# Nanobody variants against a phage immunity repressor

The nanobody covered a largely helical, glutamate-rich surface of the immunity repressor from Caudoviricetes, together with a short adjoining loop. All structures and effects on binding described here came from computational prediction, not from experiment.

Target sequence: MHETLISVMQRNNEVPQPWHKAMLKQGLTNPRTGEPSYNALAKEAGLHTTTVVRLITGRADPRLVERQTLERVAEALSVPLKKVTEWLGESWDATAPPYTPPTGSEVLTSRQRKVLDDLIRTFISDVKYGPGNEESNPRLT

Starting nanobody sequence: QLQLVESGGGLVQAGGSMRLSCAASRNVELLRMGWHRQAPGKQRELVAKIGRYGISYADSVKGRFTISRDNTKNTVYLQMNSLKVEDTAVYYCAAFNSKTGDEYWGQGTQVTVSS

Computed backbone of the complex, before any changes:
């Protein structure tokens, strides 16, 4: 018998809700423990286990995850793509530290601050609406 | 609307084989198709599924059951070999559209495995 590092991580770090419940419903579990298994979901979705772990534990930026990856997870869990996207965003938000300006930012001029503010607003829009998601972003229509 | 109709069920001796068919009323190539079963007094459980991204089986049927599909006939099959009395159940065909969340179910077909 052998156990991978990922299998040990699954036993030591319970899969968070709402992923936990969805995986149980689909039988994506460790057969020895009956607990949800990242490896089982990864195999079902045809993804590397590290990809699945990063998605669910909030280590993958939702804006950078390929659509096919989301579709694979949605099919594996029998959950609508919209729900998977929503759950991914919640995991990401829960682990992200609040942004604060770097130490020394007080020396910036009004002009420099405006440029940064405009850039930050663009990034906020990307997070809320996604790059190239023009249908959901009213500022781009 | 999608309609699913199962066929092929019936009585079979333990150790025998049987093939179930699920005919869909329209093309199902992009849907996750699956077979579920429910034995008397038990919860419905997934047996096998086939989607765009792969095939999977419940542990209890691995190596004995094979799911396949023929997209030209809009039909999904479950080949069941080395049948056991424990496989006795009503078998349901199901389809899931991951883009919309819609689920579709057939009415089921009885499979009875006698010892």
């Amino acid at each position: 018998m052998h156990e991978t590092l990922i299998s040990v991580m699954q036993r030591n770090n319970e899969v968070p809700q709402p992923w936990h419940k969805a995986m149980l419903k689909q039988g994506l579990t460790n057969p020895r423990t009956g607990e949800p298994s990242y490896n089982a979901l990864a195999k079902e979705a045809g993804l590397h286990t590290t990809t699945v772990v990063r998605l669910i534990t909030g280590r993958a930026d939702p804006r950078l995850v390929e659509r096919q990856t989301l579709e694979r997870v949605a099919e594996a869990l029998s959950v609508p793509l919209k729900k998977v996207t929503e759950w991914l965003g919640e995991s990401w938000d829960a682990t992200a530290p609040p942004y604060t300006p770097p130490t020394g930012s007080e020396v910036l001029t009004s002009r420099q601050r405006k440029v940064l503010d405009d850039l930050i607003r663009t990034f906020i829009s990307d997070v809320k609406y996604g790059p190239g998601n023009e249908e959901s972003n009213p500022r781009l229509t | 609307q999608l309609q699913l109709v199962e066929s092929g069920g019936g009585l079979v001796q333990a150790g025998g084989s049987m093939r179930l068919s699920c005919a869909a009323s329209r093309n199902v190539e992009l849907l996750r198709m699956g077979w579920h079963r429910q034995a008397p007094g038990k919860q419905r459980e997934l047996v096998a599924k086939i989607g765009r991204y792969g095939i999977s089986y419940a542990d209890s049927v691995k190596g004995r059951f094979t799911i396949s599909r023929d997209n030209t006939k809009n039909t999904v099959y479950l080949q069941m070999n080395s049948l056991k009395v424990e496989d006795t159940a009503v078998y349901y065909c199901a389809a899931f559209n991951s883009k919309t969340g819609d689920e579709y179910w057939g009415q089921g077909t009885q499979v009875t495995v006698s010892s």

Residues are numbered sequentially along each chain, not by an antibody scheme. The target site comprised Q26, E44, R67, Q68, E71, R72, A74, E75, A76 and L81 in helices, and S78, V79 and P80 in the loop. The binder's CDR2 lay against the helices, its CDR3 ran along the loop, and its CDR1 residue R32 touched both.

## Trial 1: S98->I

When S98->I was applied to CDR3, predicted binding went up sharply. Serine had offered only a backbone-to-backbone hydrogen bond with target L81. Isoleucine kept that bond and packed against target E71, A74 and E75, probably covering the alanine methyl and the nonpolar stems of the glutamates. Binder Y53 also gained packing against target E75, and binder F96 against target P80. The change was carried forward.

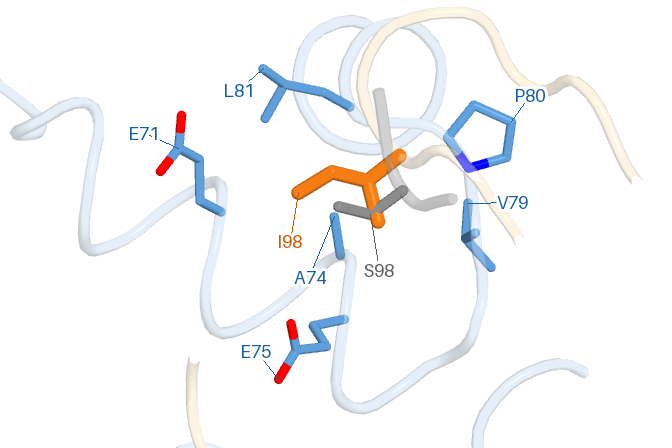
S98->I near target E71, A74, E75 and L81, with the old side chain gray, the new one orange and target residues blue. These views use one predicted model apiece and draw its polar contacts as dashes; the discussion ignores those that don't recur across predictions.

## Trial 2: G54->S

With G54->S made in CDR2, binding was expected to be essentially untouched. Glycine had only grazed target E75. Serine hydrogen-bonded to the backbone of target E44 and, through its own backbone, to E75. These bonds may have merely repaid the cost of displacing water. The change was not kept.

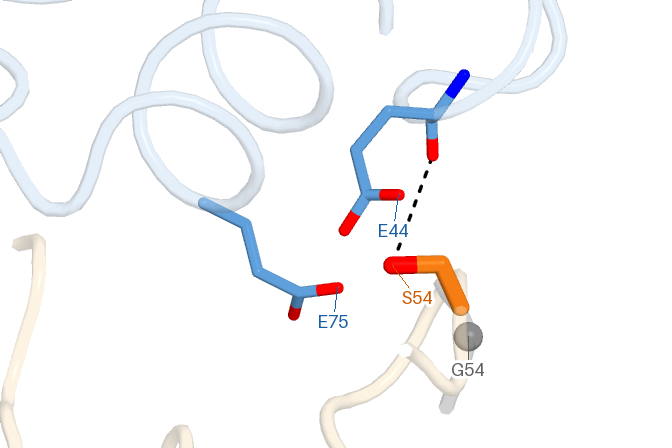
G54->S beside target E44 and E75.

## Trial 3: K49->E

The K49->E variant was assessed next, and its modelled binding was far weaker than that of the best design so far. This CDR2 lysine had formed a salt bridge with target E44 and hydrogen bonds to target Q26 and the A76 backbone. The variant could not be placed reliably on the target. Glutamate is shorter, cannot donate those bonds and would face a like charge, which plausibly explained the loss. K49 stayed.

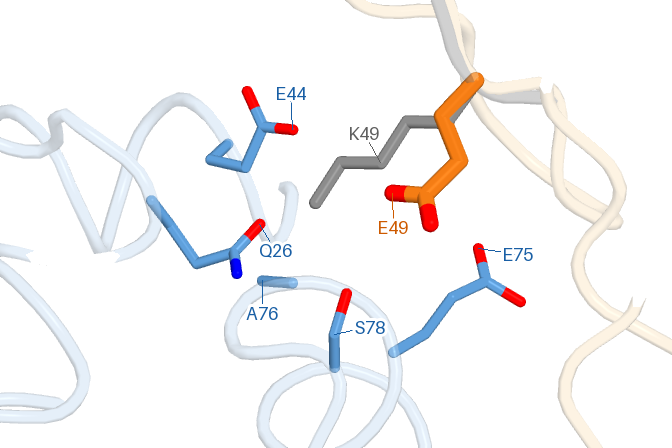
K49->E laid onto the earlier design's pose, with target Q26, E44 and A76.

## Trial 4: Y53->H/F96->H

For the binder in complex with the target, Y53->H/F96->H was computed to reduce affinity greatly. Y53 in CDR2 had rested on target Q68, E71, R72 and E75, and F96 in CDR3 on target S78, V79 and P80. No dependable binding geometry emerged for the variant. Smaller, more polar rings may have weakened either patch, but the two effects could not be separated. Both changes were dropped.

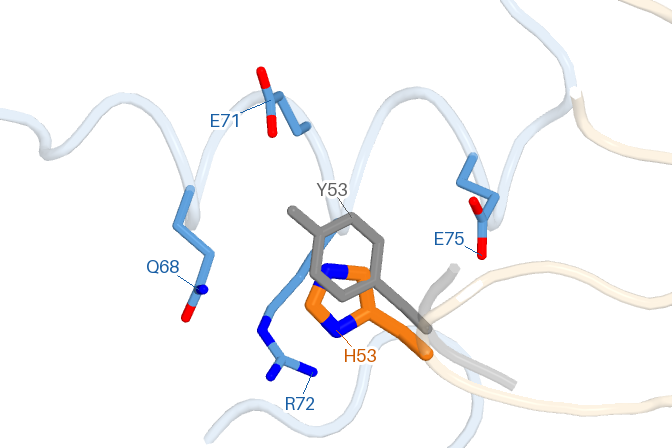
Y53->H, with the variant superimposed on the earlier design's pose beside target Q68, E71, R72 and E75.

## Trial 5: Y53->H/S56->T

Applying Y53->H/S56->T to CDR2 sent predicted binding steeply down. Histidine preserved the tyrosine's packing and hydrogen bonds, adding a backbone bond to target R72. Threonine kept the serine's hydrogen bond to target E44 and also packed against it. These contacts did not explain the drop, and neither change was tested alone, although H53 was shared with the previous variant. Neither was kept.

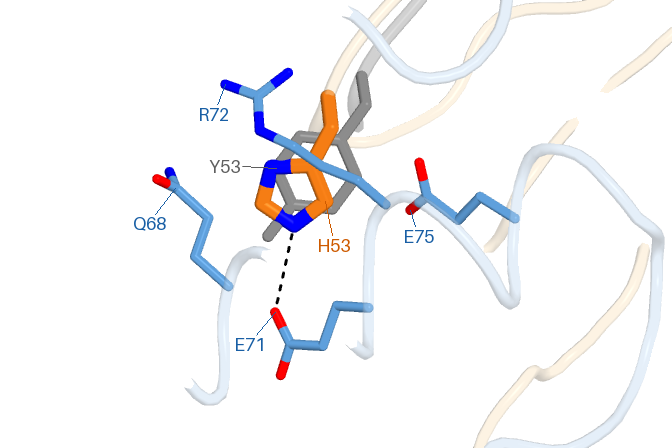
Y53->H against target Q68, E71, R72 and E75.

## Trial 6: Y53->F

If Y53->F were made, the prediction indicated, binding would be about the same. Phenylalanine lost the hydrogen bond to target E71 but retained the ring's packing along the helix and the backbone bond to target E75. The ring therefore seemed to matter more than its hydroxyl. The best design so far kept Y53.

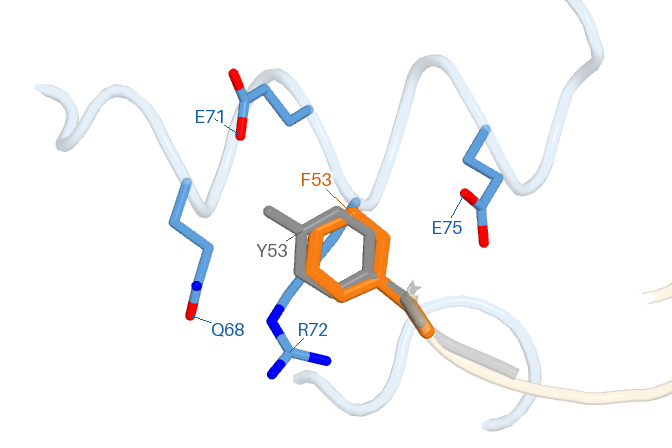
Y53->F alongside target Q68, E71, R72 and E75.

## Trial 7: F96->L

For the F96->L variant, computed binding was weaker than that of the best design so far. Leucine still touched target S78 and V79 but no longer reached P80, suggesting that a flat ring covered this loop better than a branched chain. Elsewhere, binder R32 gained packing against target S78, while binder I98 lost it against target E75. F96 was retained.

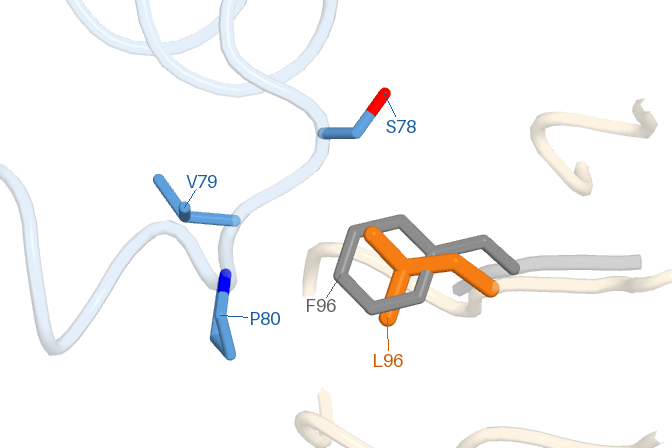
F96->L at target S78, V79 and P80.

## Trial 8: R32->Q

In the modelled complex, R32->Q in CDR1 was an affinity-enhancing change. Arginine had leaned on target E75 and hydrogen-bonded to target S78. Glutamine kept the S78 bond and bonded to the E75 backbone.

Nearby, binder K49 gained a hydrogen bond to target S78 and lost its salt bridge with target E44. Binder G54 gained a backbone bond to target E75, while binder I98 stopped packing there. A shorter, neutral amide may have fitted the end of the helix better, despite the acidic surroundings. The change was carried forward.

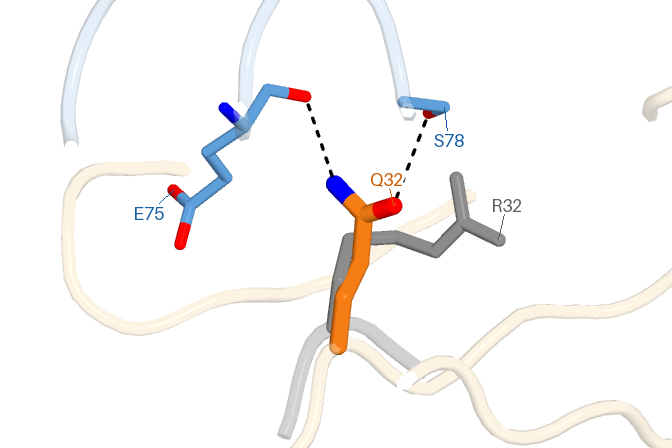
R32->Q next to target E75 and S78.

## Trial 9: I98->Y

Once I98->Y was applied, predicted binding fell a long way. Like isoleucine, tyrosine packed against target E71 and A74 and held the backbone bond with target L81, so the contacts gave no reason for the fall. A long, rigid ring may have fitted this spot less comfortably than a compact aliphatic group. I98 remained.

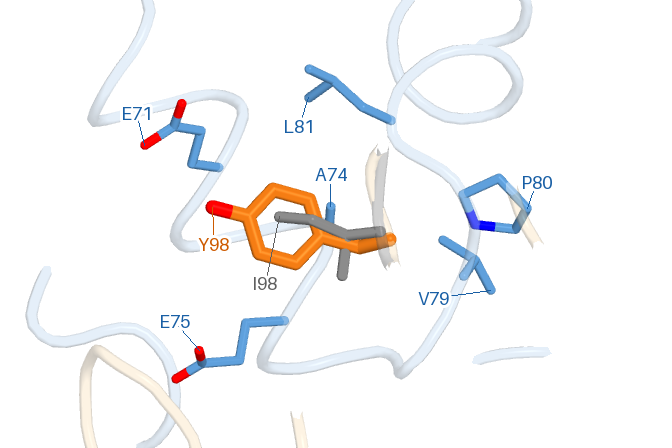
I98->Y among target E71, A74, E75 and L81.

## Trial 10: F96->W

With F96->W in place, binding was expected to be severely compromised. Tryptophan contacted target S78 and V79 but lost P80, as leucine had. Since both a smaller and a larger side chain gave up the proline, shape appeared to matter here beyond hydrophobicity alone. The change was discarded.

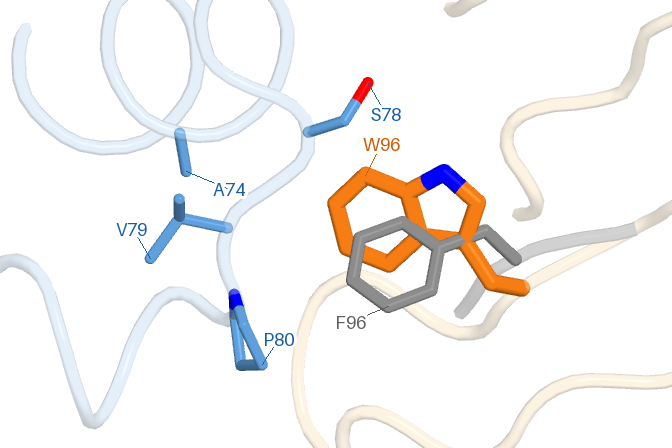
F96->W near target A74, S78, V79 and P80.

## Trial 11: K49->T/G51->S

The CDR2 variant K49->T/G51->S had far weaker predicted binding than the best design so far. K49 had hydrogen-bonded to target Q26, S78 and the backbones of E75 and A76, whereas binder G51 had only brushed E75. The variant's position on the target was uncertain. Threonine was probably too short to replace the lysine, though a penalty from serine could not be excluded. Neither change was adopted.

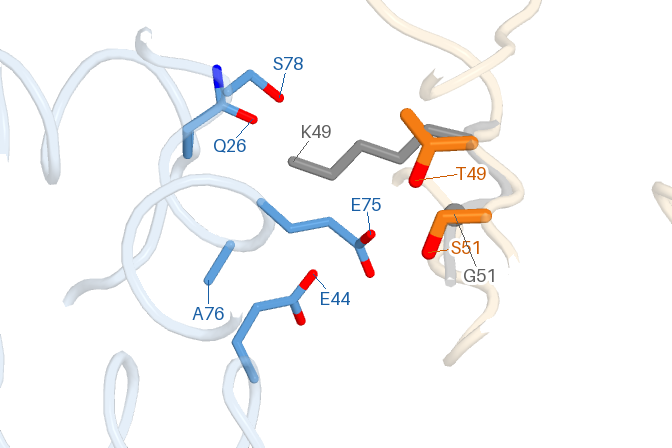
K49->T/G51->S laid onto the earlier design's pose, with target Q26, E44, E75, A76 and S78.

## Trial 12: S56->A

For the complex, S56->A was computed to be a roughly affinity-neutral change. Removing this CDR2 hydroxyl eliminated the hydrogen bond to target E44 and left alanine scarcely in contact. The bond apparently contributed little, perhaps because water could satisfy the glutamate equally well. S56 stayed.

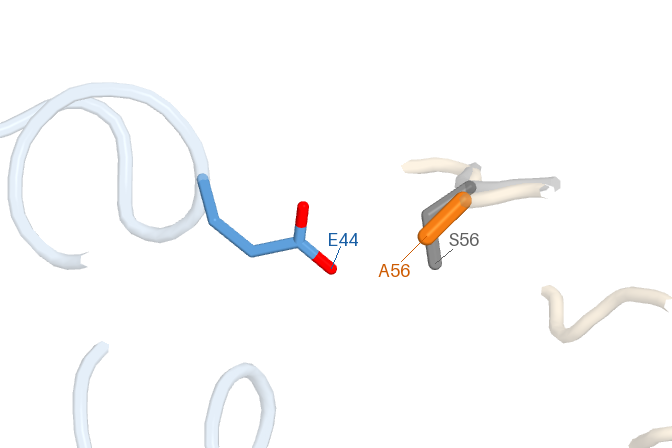
S56->A opposite target E44.

## Trial 13: G54->S/K99->Y

When G54->S/K99->Y was applied, predicted binding went up. In CDR3, K99 had placed a positive charge near target R67. Tyrosine removed that pairing, hydrogen-bonded to target E71 and packed against E71 and L81. In CDR2, S54 kept the glycine's backbone bond to target E75 and added a side-chain bond to it.

The flat result for G54->S in trial 2 pointed toward Y99 as the larger contributor. However, that trial preceded R32->Q and the serine's contacts differed, so the credit remained uncertain. Both changes were carried forward.

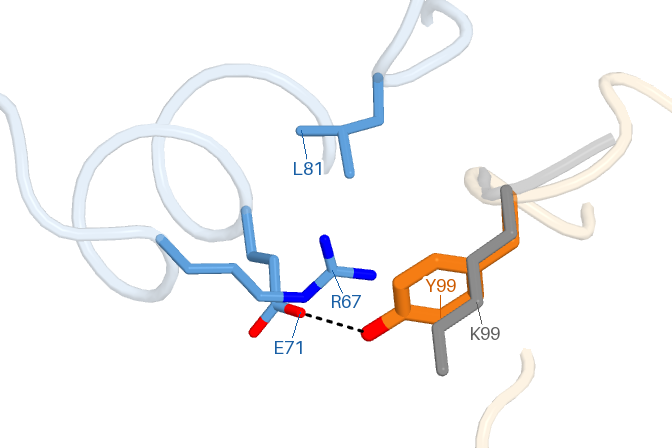
K99->Y with target R67, E71 and L81.

## Trial 14: I98->S

If I98->S were made, restoring the starting residue, modelled binding would be heavily compromised. The backbone bond with target L81 survived, but the packing against target E71 and A74 disappeared. This mirrored trial 1 and suggested that the intervening changes had not made the nonpolar contact dispensable. I98 was kept.

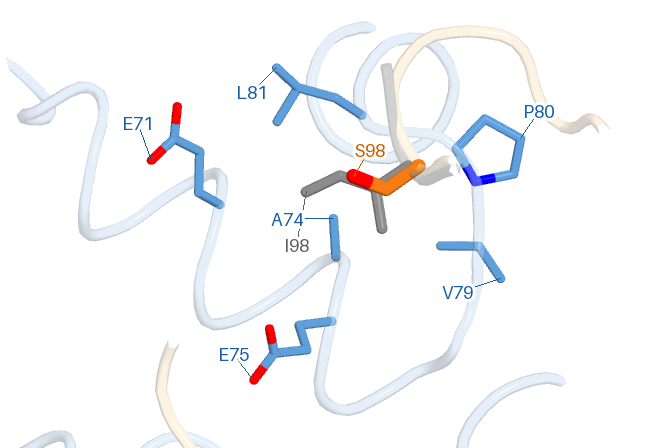
I98->S beside target E71, A74, E75 and L81.

## Trial 15: Y53->Q

Assessed against the best design so far, the Y53->Q variant had weaker computed binding. Glutamine hydrogen-bonded to target E71 and R72 but packed only against R72, and the backbone bond to target E75 was gone. Binder R52 lost its salt bridge with target E71, and binder S54 its backbone bond to target E75. New contacts from binder K49 and I98 to E75 apparently could not offset the loss of a broad ring that may also have steadied CDR2. Y53 was retained.

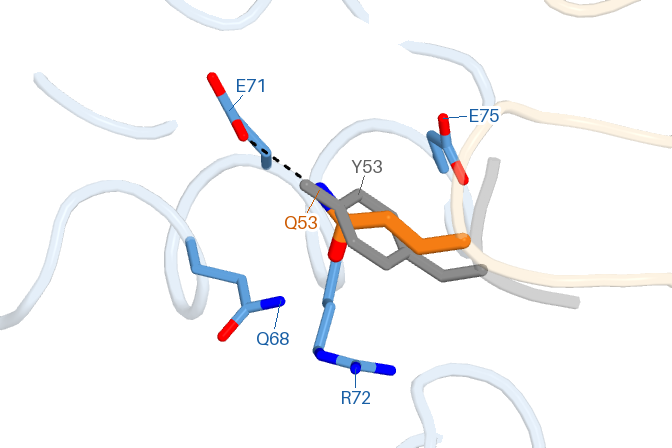
Y53->Q facing target Q68, E71, R72 and E75.

## Trial 16: K49->L

In the predicted complex, K49->L was a strongly affinity-reducing change. Lysine had hydrogen-bonded to target Q26, S78 and the A76 backbone. Leucine found no consistent partner, and the binder shifted on the target. Together with the glutamate and threonine variants, this suggested a need for a long, positively charged hydrogen-bond donor. The change was not kept.

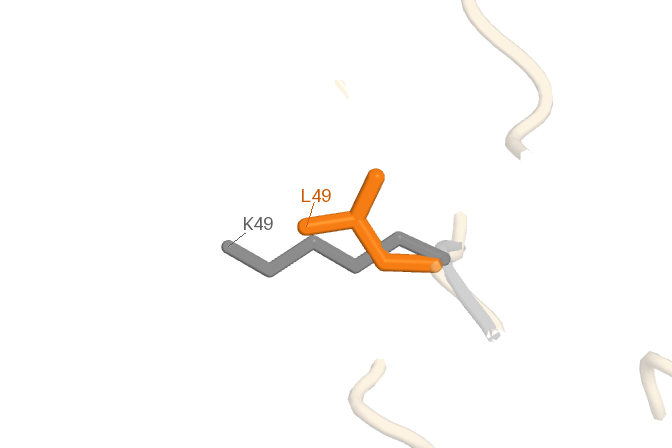
K49->L with the old binder laid onto the new pose, where no target residue was near enough to draw.

## The final design and what the target wants

The best design overall came from trial 13 and carried R32->Q/G54->S/S98->I/K99->Y. Its predicted binding was far stronger than that of the start, and its interface was modelled with confidence.

Final nanobody sequence: QLQLVESGGGLVQAGGSMRLSCAASRNVELLQMGWHRQAPGKQRELVAKIGRYSISYADSVKGRFTISRDNTKNTVYLQMNSLKVEDTAVYYCAAFNIYTGDEYWGQGTQVTVSS

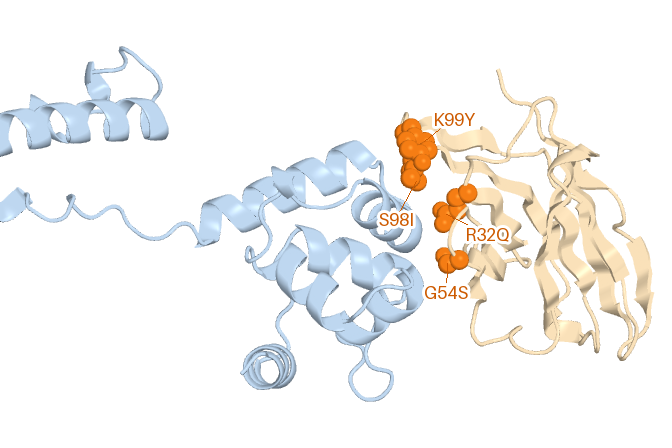
The whole final complex, with the target pale blue, the binder pale orange and the side chains that differ from the start as orange spheres.

Although the site was acidic, the predictions favored well-fitted packing across much of it. In CDR3 they preferred isoleucine at binder position 98, against target E71 and A74, and phenylalanine at 96, across target S78, V79 and P80. In CDR2 they favored tyrosine or phenylalanine at 53, spanning the helix face from target Q68 to E75.

Among polar contacts, they favored lysine at binder position 49, reaching target Q26, S78 and the A76 backbone, and glutamine over arginine at 32. Binder Y99 and S54 were favored as a pair, while the hydroxyls of binder Y53 and S56 each appeared dispensable. Binder R52 formed a salt bridge with target E71 but was never varied.

The predictions argued against shorter acidic or nonpolar residues at binder position 49, serine or tyrosine at 98, leucine or tryptophan at 96, and glutamine at 53. Histidine at 53 or 96 and threonine at 49 also appeared only in variants with much weaker predicted binding, though always alongside another change.